# Notebook: a minibinder against the C-terminal strand of MreC

The target was the cell shape-determining protein MreC from *Enterococcus faecium*, possibly only one domain of it. MreC helps organise cell-wall synthesis in many bacteria. The binder was a minibinder of 63 residues.

The site centres on a target strand, V150 to R156. In the starting model, strand 1 of the binder lay along it in the opposite direction, with backbone H-bonds from binder T3, R5, I7, I9 and R11 to target L157, Q155, I153, V151 and S149. Binder L4 and L6 added greasy contacts with target V154, and binder E2 formed a salt bridge with target R156. Binder Y26 reached the target loop at P115 and A116, while binder Y52, F54, P55 and F58 sat near target M31 and Q33.

All the binding verdicts below derive from a predicted interface score, and the structures are models too; nothing was measured.

Target sequence: MSLLVSPDSWQDMLIVDKVSKDGIEANMAVMSQKGLIGRVIEVNTASSKIELLSSSNESSNHFPVRVSSANGEAFGLLKNYDEKLHALVVTQLTGDTDIKEGDVVQTSGLGGNSPANLPIGTVIKTKPDSYGLDREVYVKPYAEMYDVSVVTIVQRLAED

Starting binder, the first baseline: RETLRLIHIMRLPDGSTATAIEDVPYDPDTSVLEIDEPLFRGPDGSDLPGSYRFPPGFRLRRR

Backbone model:
Amino acid sequence: MSLLVSPDSWQDMLIVDKVSKDGIEANMAVMSQKGLIGRVIEVNTASSKIELLSSSNESSNHFPVRVSSANGEAFGLLKNYDEKLHALVVTQLTGDTDIKEGDVVQTSGLGGNSPANLPIGTVIKTKPDSYGLDREVYVKPYAEMYDVSVVTIVQRLAED
Amino acid sequence: RETLRLIHIMRLPDGSTATAIEDVPYDPDTSVLEIDEPLFRGPDGSDLPGSYRFPPGFRLRRR
Repeated sequence: MSLLVSPDSWQDMLIVDKVSKDGIEANMAVMSQKGLIGRVIEVNTASSKIELLSSSNESSNHFPVRVSSANGEAFGLLKNYDEKLHALVVTQLTGDTDIKEGDVVQTSGLGGNSPANLPIGTVIKTKPDSYGLDREVYVKPYAEMYDVSVVTIVQRLAED
Repeated sequence: RETLRLIHIMRLPDGSTATAIEDVPYDPDTSVLEIDEPLFRGPDGSDLPGSYRFPPGFRLRRR
């Protein structure tokens, strides 16, 4: 299991040598012991590539998520990582549910590729967009992206 | 009733990897994902001595 960090790229990746034989597919969620760390983005015959949530590539880390607050839930997309805050960025939030520091963030299961309720982290702050029509929610991840000795790839199997 | 297949991958001290696979029941509304002590197999297919245990708090629950 190898960590790849490019100085000229904002992609952080794990490469695993044994998962192509085990039914690994693109878009499967990848967990550490503490929470979500990424998704499978490429499956080769001898290795698979996992993109970490800490990547700042705009085309990556598009997990459908759910924020749980005291008064309801909000649904959105985990799209970016903020290097200054060391925080995940959730956008495209539904509704006007009040979101506060400490609110729990989990996968929503929408889109069908990943199960619901995988732990992601907790809210550290919110910020309106430049038009005041949407919100950016900053999330401290539970997982330690760069110190990972065991990972778990999660496959949904068909209902019997 | 869905089933999740959990594919656990552990980095060994010599740089190789060990793998464990388990299937667990999953209900997206109420499921607790419990991982107790997966049994890892080394590169030669043999069982590794001493299983890796996930922490007791590694559970997923909808409230």

## Strand 1 and the N-terminus

The first mutant was E2→Y/I7→T. Binding after E2→Y/I7→T was predicted to be about the same. E2 had held a salt bridge with target R156; Y2 gave that up, lay against target P115 and R156, and made a side-chain H-bond to the backbone of A116. T7 kept both the contact with target I24 and the backbone pairing with I153. The new tyrosine contacts may have made up for the lost charge pair. The baseline stayed as it was.

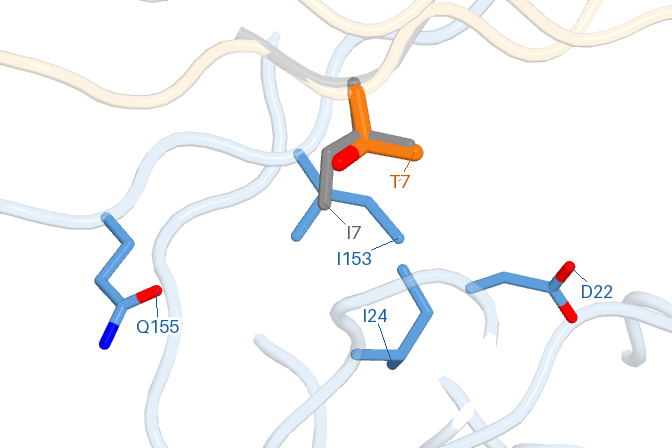
Close-up of I7→T, with the old side chain gray, the new one orange and target residues D22, I24, I153 and Q155 blue. Throughout, dashed lines are the polar contacts of just the one model drawn; the text follows the consensus of the predictions, so the two can differ.

Next came R1→L. Note: R1→L was expected to leave the complex with the target about unchanged. R1 had only grazed target E159, and L1 touched nothing steadily. The pose shifted, binder T3 gained an H-bond to E159, and binder I9 and P55 lost their contacts with target V151 and Q33. The arginine's hold was probably too faint for its loss to matter. The baseline was kept.

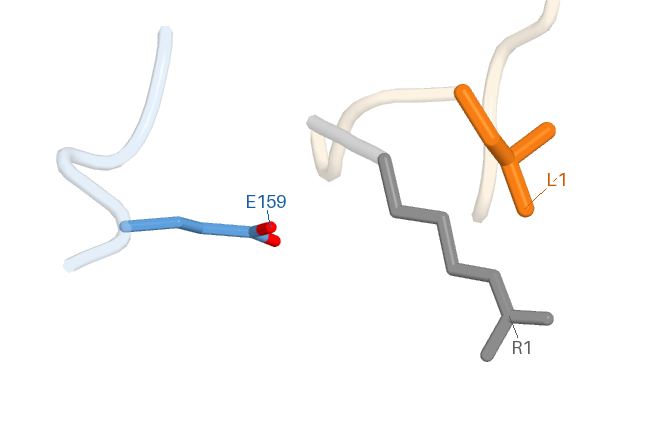
Close-up of R1→L, with target residue E159 drawn.

## Loop positions 37 and 50

The E37→N/G50→A mutant changed two loop residues, neither in steady contact with the target before or after. Variant E37→N/G50→A behaved as an improved binder in the prediction, and became the new baseline. Elsewhere, binder R5 came to rest on target Q155, Y26 on L118 and L60 on M31, while I9 lost V151. These contacts don't show how the mutations helped, or which of the two mattered.

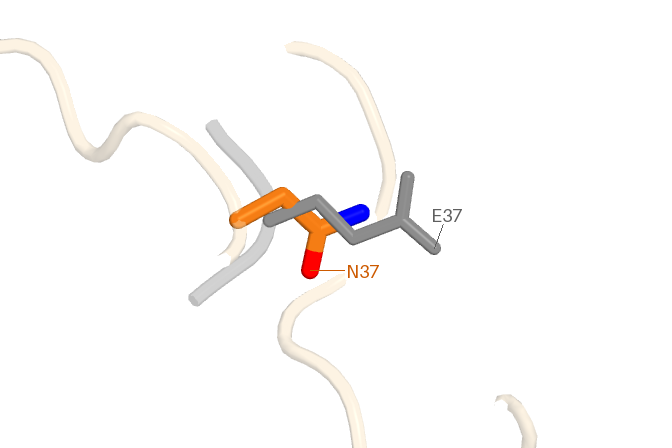
Close-up of E37→N, where no target residue is close enough to be drawn.

## Position 10 and the neighbouring strand

M10→G/D36→N paired a strand 1 mutation with a loop one. In terms of binding the target, M10→G/D36→N presumably made the binder about on par with the baseline, which stayed in place. M10 had lain against target V150; G10, with no side chain, only skimmed S149 and V150. Residue 36 had no steady contact in either form. Binder R11 lost its backbone H-bond with target S149, while P28 gained a contact with A116. The contacts don't settle how the two mutations shared the result.

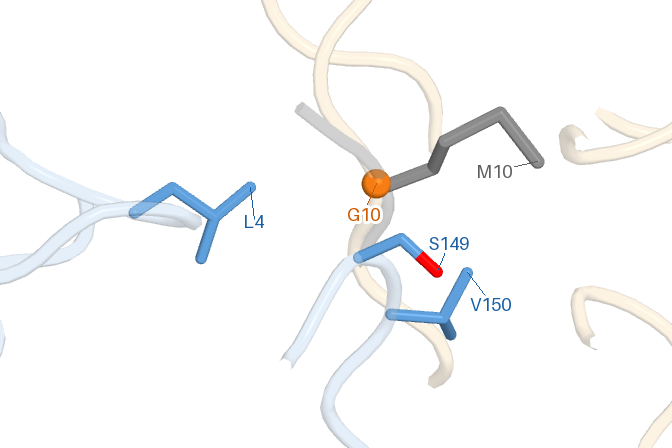
Close-up of M10→G, with target residues L4, S149 and V150 drawn.

D23→E, on strand 2, was tested alone. It was worth a look, because D23→E was predicted to leave binding about where it was. D23 had just brushed target L157, and the longer E23 settled against it. Binder R5 also gained side-chain H-bonds to target Q155 and to the backbone of target D22. Since the charge was unchanged, the extra length probably altered little that counts. The baseline was not replaced.

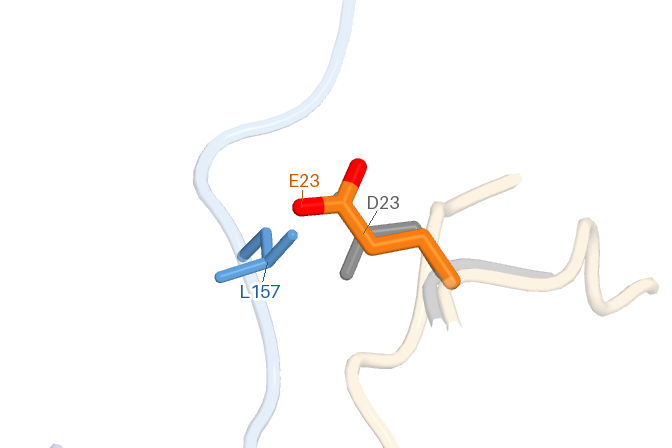
Close-up of D23→E, with target residue L157 drawn.

M10→D/F40→D put an acid at each of two positions. Binding after M10→D/F40→D was predicted to be weaker. D10 still lay against target V150, but D40 lost the slight touch F40 had made there. Binder Y26, F54 and F58 lost contacts with target L118, V150 and Q33. Acidic groups probably suit the surroundings of a valine poorly, though the pair can't be separated. The baseline held.

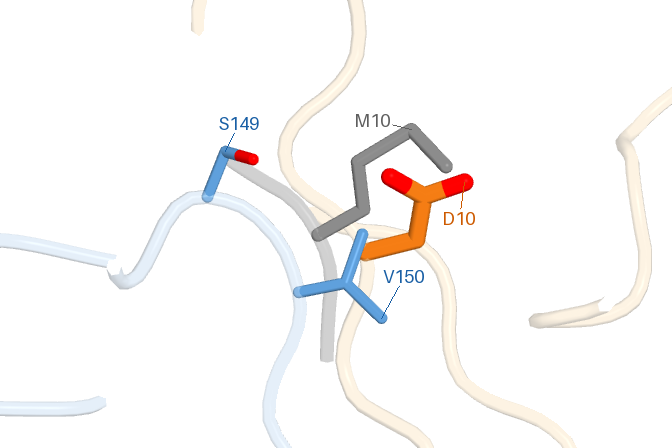
Close-up of M10→D, with target residues S149 and V150 drawn.

M10→G was then made on its own. Note: M10→G was expected to strengthen the complex with the target, and it became the new baseline. Again G10 skimmed S149 and V150 where M10 had lain against V150. The pose shifted: binder R11 gained a contact with target M1, Y26 a side-chain H-bond to the backbone of N117, and P28 a contact with A116. Contacts from Y26 to L118, F58 to Q33 and L60 to M31 were lost. Removing the bulky side chain may have let the binder settle differently. As M10→G/D36→N had only drawn level with the same baseline, D36→N may have cost something.

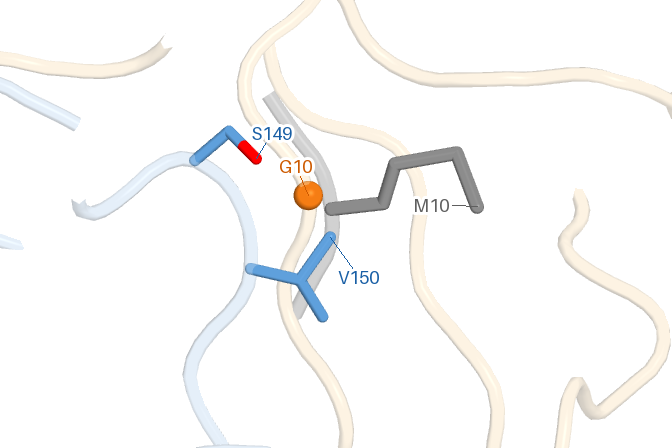
Close-up of M10→G, with target residues S149 and V150 drawn.

## F54, L48 and the loops behind them

D36→N/F54→L was built on the glycine-10 baseline. Variant D36→N/F54→L behaved as a compromised binder, by prediction. L54 still lay against target V150, as F54 had, and residue 36 stayed clear of the target. The pose shifted, however, and binder R11 lost both its contact with M1 and its backbone H-bond with S149. Leucine is smaller than phenylalanine and not aromatic, so it may have filled the space less well, but D36→N could share the blame. The baseline was retained.

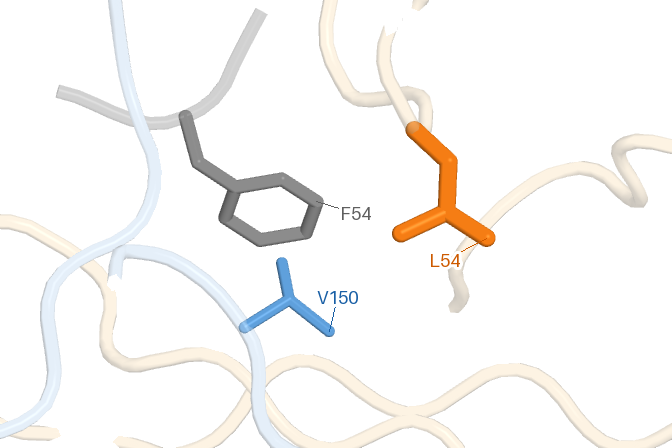
Close-up of F54→L, the old binder laid onto the new pose, with target residue V150 drawn.

D36→N/L48→A changed two residues that had no steady target contact in either form. In terms of binding the target, D36→N/L48→A presumably made the binder inferior to the baseline, which was kept. The pose shifted, and contacts from binder R11 to M1 and L33 to L118 disappeared, while Y52 gained V150. Trimming leucine to alanine may have weakened the binder's own packing; the target contacts alone don't explain the result.

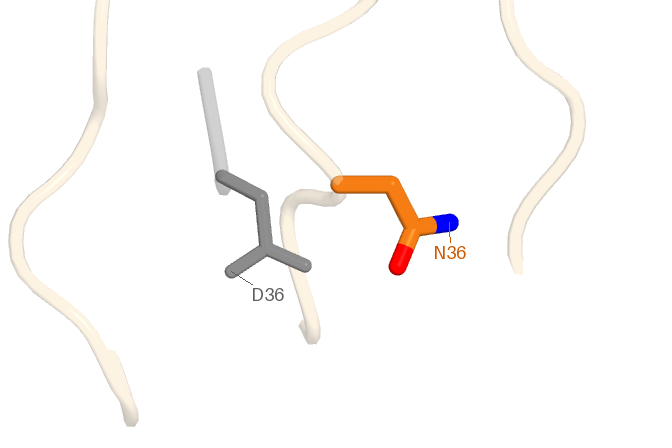
Close-up of D36→N, the old binder laid onto the new pose, where no target residue is close enough to be drawn.

## The C-terminal loop and strand 2

T19→I/F58→H reached a busier region. It was worth a look, because T19→I/F58→H was predicted to impair binding. In the baseline, F58 lay among target M1, S2, L3 and L14, and its backbone was H-bonded to D147 and V148. H58 lost all of this. I19 kept its contact with target K18 but not the H-bond T19 had made there. Histidine is more polar than phenylalanine and probably suits that greasy patch less, though T19→I may have contributed. The baseline stood.

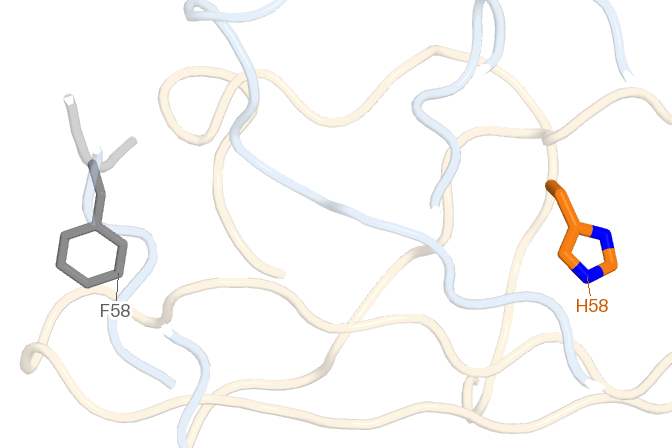
Close-up of F58→H, the old binder laid onto the new pose, where no target residue is close enough to be drawn.

D36→N/R59→T followed. Binding after D36→N/R59→T was predicted to be about the same. R59 had rested on target Y146; the shorter T59 still did, and added a side-chain H-bond to that residue's backbone. N36 just grazed target Q33, and binder Y26 lost its H-bond to N117. The polar contact may have offset the lost length. The baseline was unchanged.

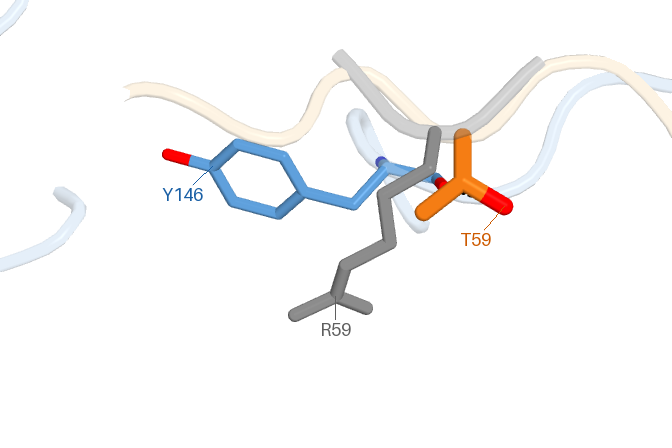
Close-up of R59→T, with target residue Y146 drawn.

I21→T/F54→L returned to position 54. Note: I21→T/F54→L was expected to weaken the complex with the target. Residue 21 had no steady contact in either form. L54 moved from target V150 to S149, and the backbone H-bonds from binder I35 to Q33 and G57 to D147 were lost. The smaller leucine may again have filled the space poorly, but I21→T was changed as well. The baseline was kept.

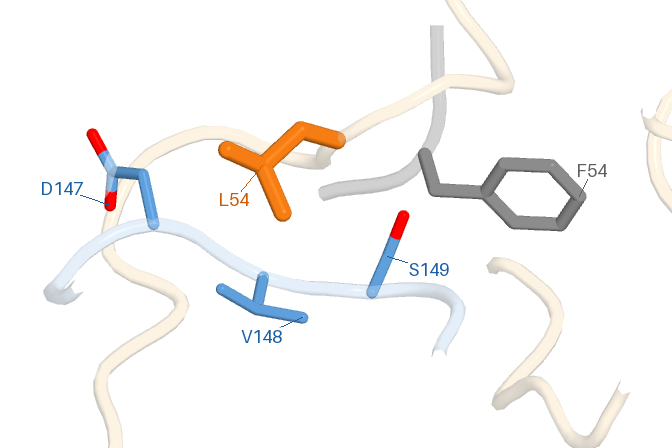
Close-up of F54→L, the old binder laid onto the new pose, with target residues D147, V148 and S149 drawn.

## Loop 31–36, position 60 and A18

S31→N/D36→N placed two amides in one loop. Variant S31→N/D36→N behaved as a compromised binder, again by prediction. N31 brushed target Q106 and N117, where S31 had no steady contact, and N36 had none. Binder L33 lost L118, and I35 lost T152 and its backbone H-bond to Q33. Losing those greasy contacts may have outweighed the faint polar ones; neither mutation can be singled out. The baseline remained.

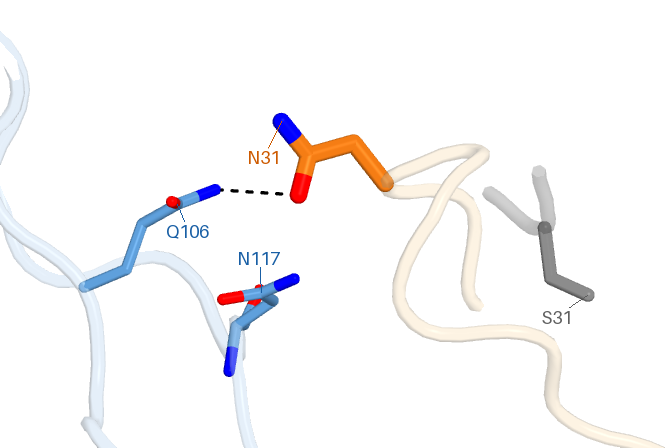
Close-up of S31→N, the old binder laid onto the new pose, with target residues Q106 and N117 drawn.

T3→Y/L60→F enlarged two side chains. In terms of binding the target, T3→Y/L60→F presumably made the binder inferior to the baseline, which was not replaced. Y3 kept its backbone pairing with L157, but its side chain met E159 instead. L60 had nestled among target L3, D12, L52, M145 and Y146; F60 touched only P119, and the pose shifted. The larger ring may not fit where leucine did, although T3→Y is not ruled out.

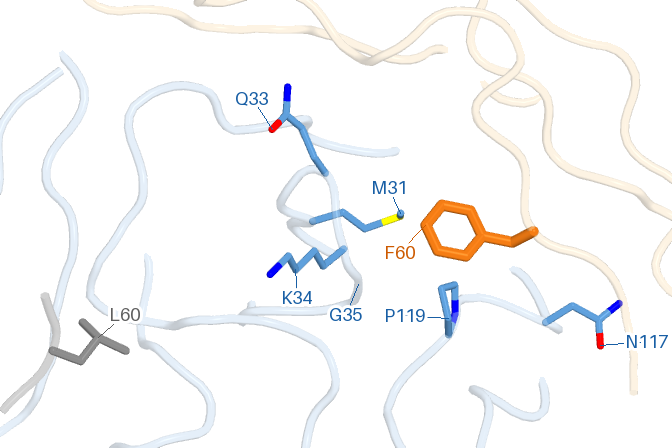
Close-up of L60→F, the old binder laid onto the new pose, with target residues M31, Q33, K34, G35, N117 and P119 drawn.

A18→L was a single mutation on strand 2. It was worth a look, because A18→L was predicted to impair binding. Neither side chain had steady target contact, yet binder F58 lost M1 and S2, and the backbone H-bond from I35 to Q33 gave way to one from D36. The added bulk may have disturbed the binder's own packing. The baseline held its place.

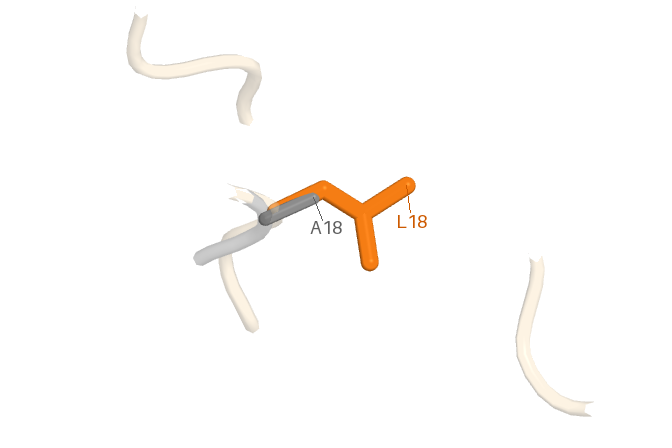
Close-up of A18→L, where no target residue is close enough to be drawn.

## F58 and residue 1

R1→P/F58→V tested both ends of the chain. Binding after R1→P/F58→V was predicted to be about the same. P1 lost the faint touch on target E159. V58 lost the contacts with M1, S2, L3 and L14 and kept only the backbone H-bond with V148. Valine is still greasy, which may be why it was tolerated despite its smaller size. The baseline was left alone.

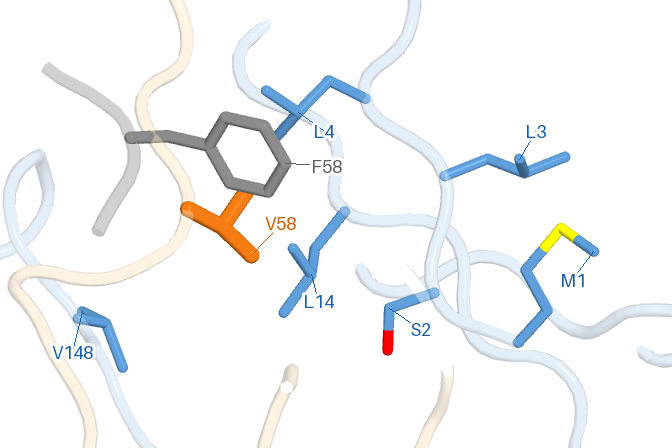
Close-up of F58→V, with target residues M1, S2, L3, L4, L14 and V148 drawn.

R1→P was also made alone. Note: R1→P was expected to leave the complex with the target about unchanged. Only the slight touch on E159 went, in keeping with R1→L earlier. The baseline stayed.

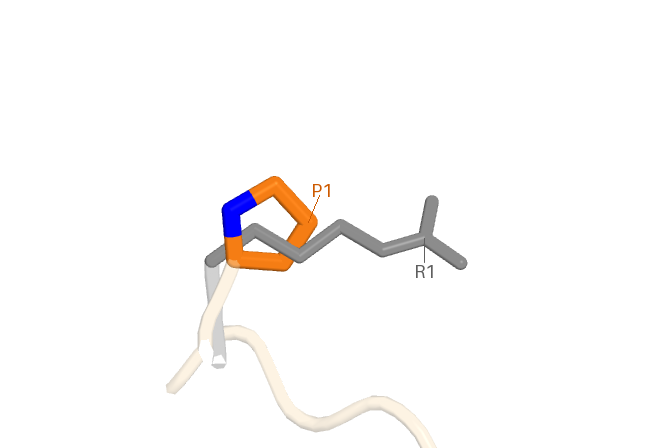
Close-up of R1→P, where no target residue is close enough to be drawn.

## The final design

The best design overall was therefore the start plus E37→N, G50→A and M10→G, predicted to bind better than the start.

Final binder: RETLRLIHIGRLPDGSTATAIEDVPYDPDTSVLEIDNPLFRGPDGSDLPASYRFPPGFRLRRR

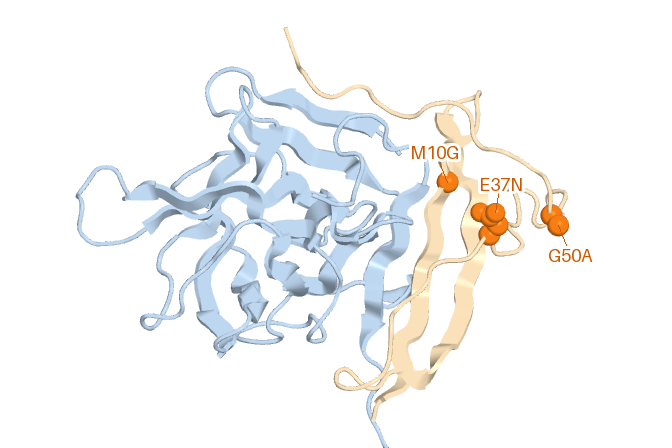
The whole final complex, target pale blue and binder pale orange, with the side chains that differ from the start as orange spheres.

## What this target wants from a binder

The predictions favor a strand paired along target S149 to L157, with greasy side chains such as L4 and L6 facing V154. Position 7 tolerated threonine, at least alongside E2→Y. Position 10 did best as glycine; an acid there fared worse, though only together with F40→D.

At the target's greasy patch around M1, L3 and L14, position 58 should stay nonpolar: phenylalanine or valine served, while histidine, tested with T19→I, did not. Leucine looks right at 60 and phenylalanine at 54, but the alternatives were only tried in pairs. Position 18 should stay small.

Residue 1 is free to vary, and D23 can lengthen to glutamate. D36→N deserves caution: it never appeared in an improved mutant, yet was never tested alone. The gain from E37→N/G50→A is worth keeping, with its cause left open.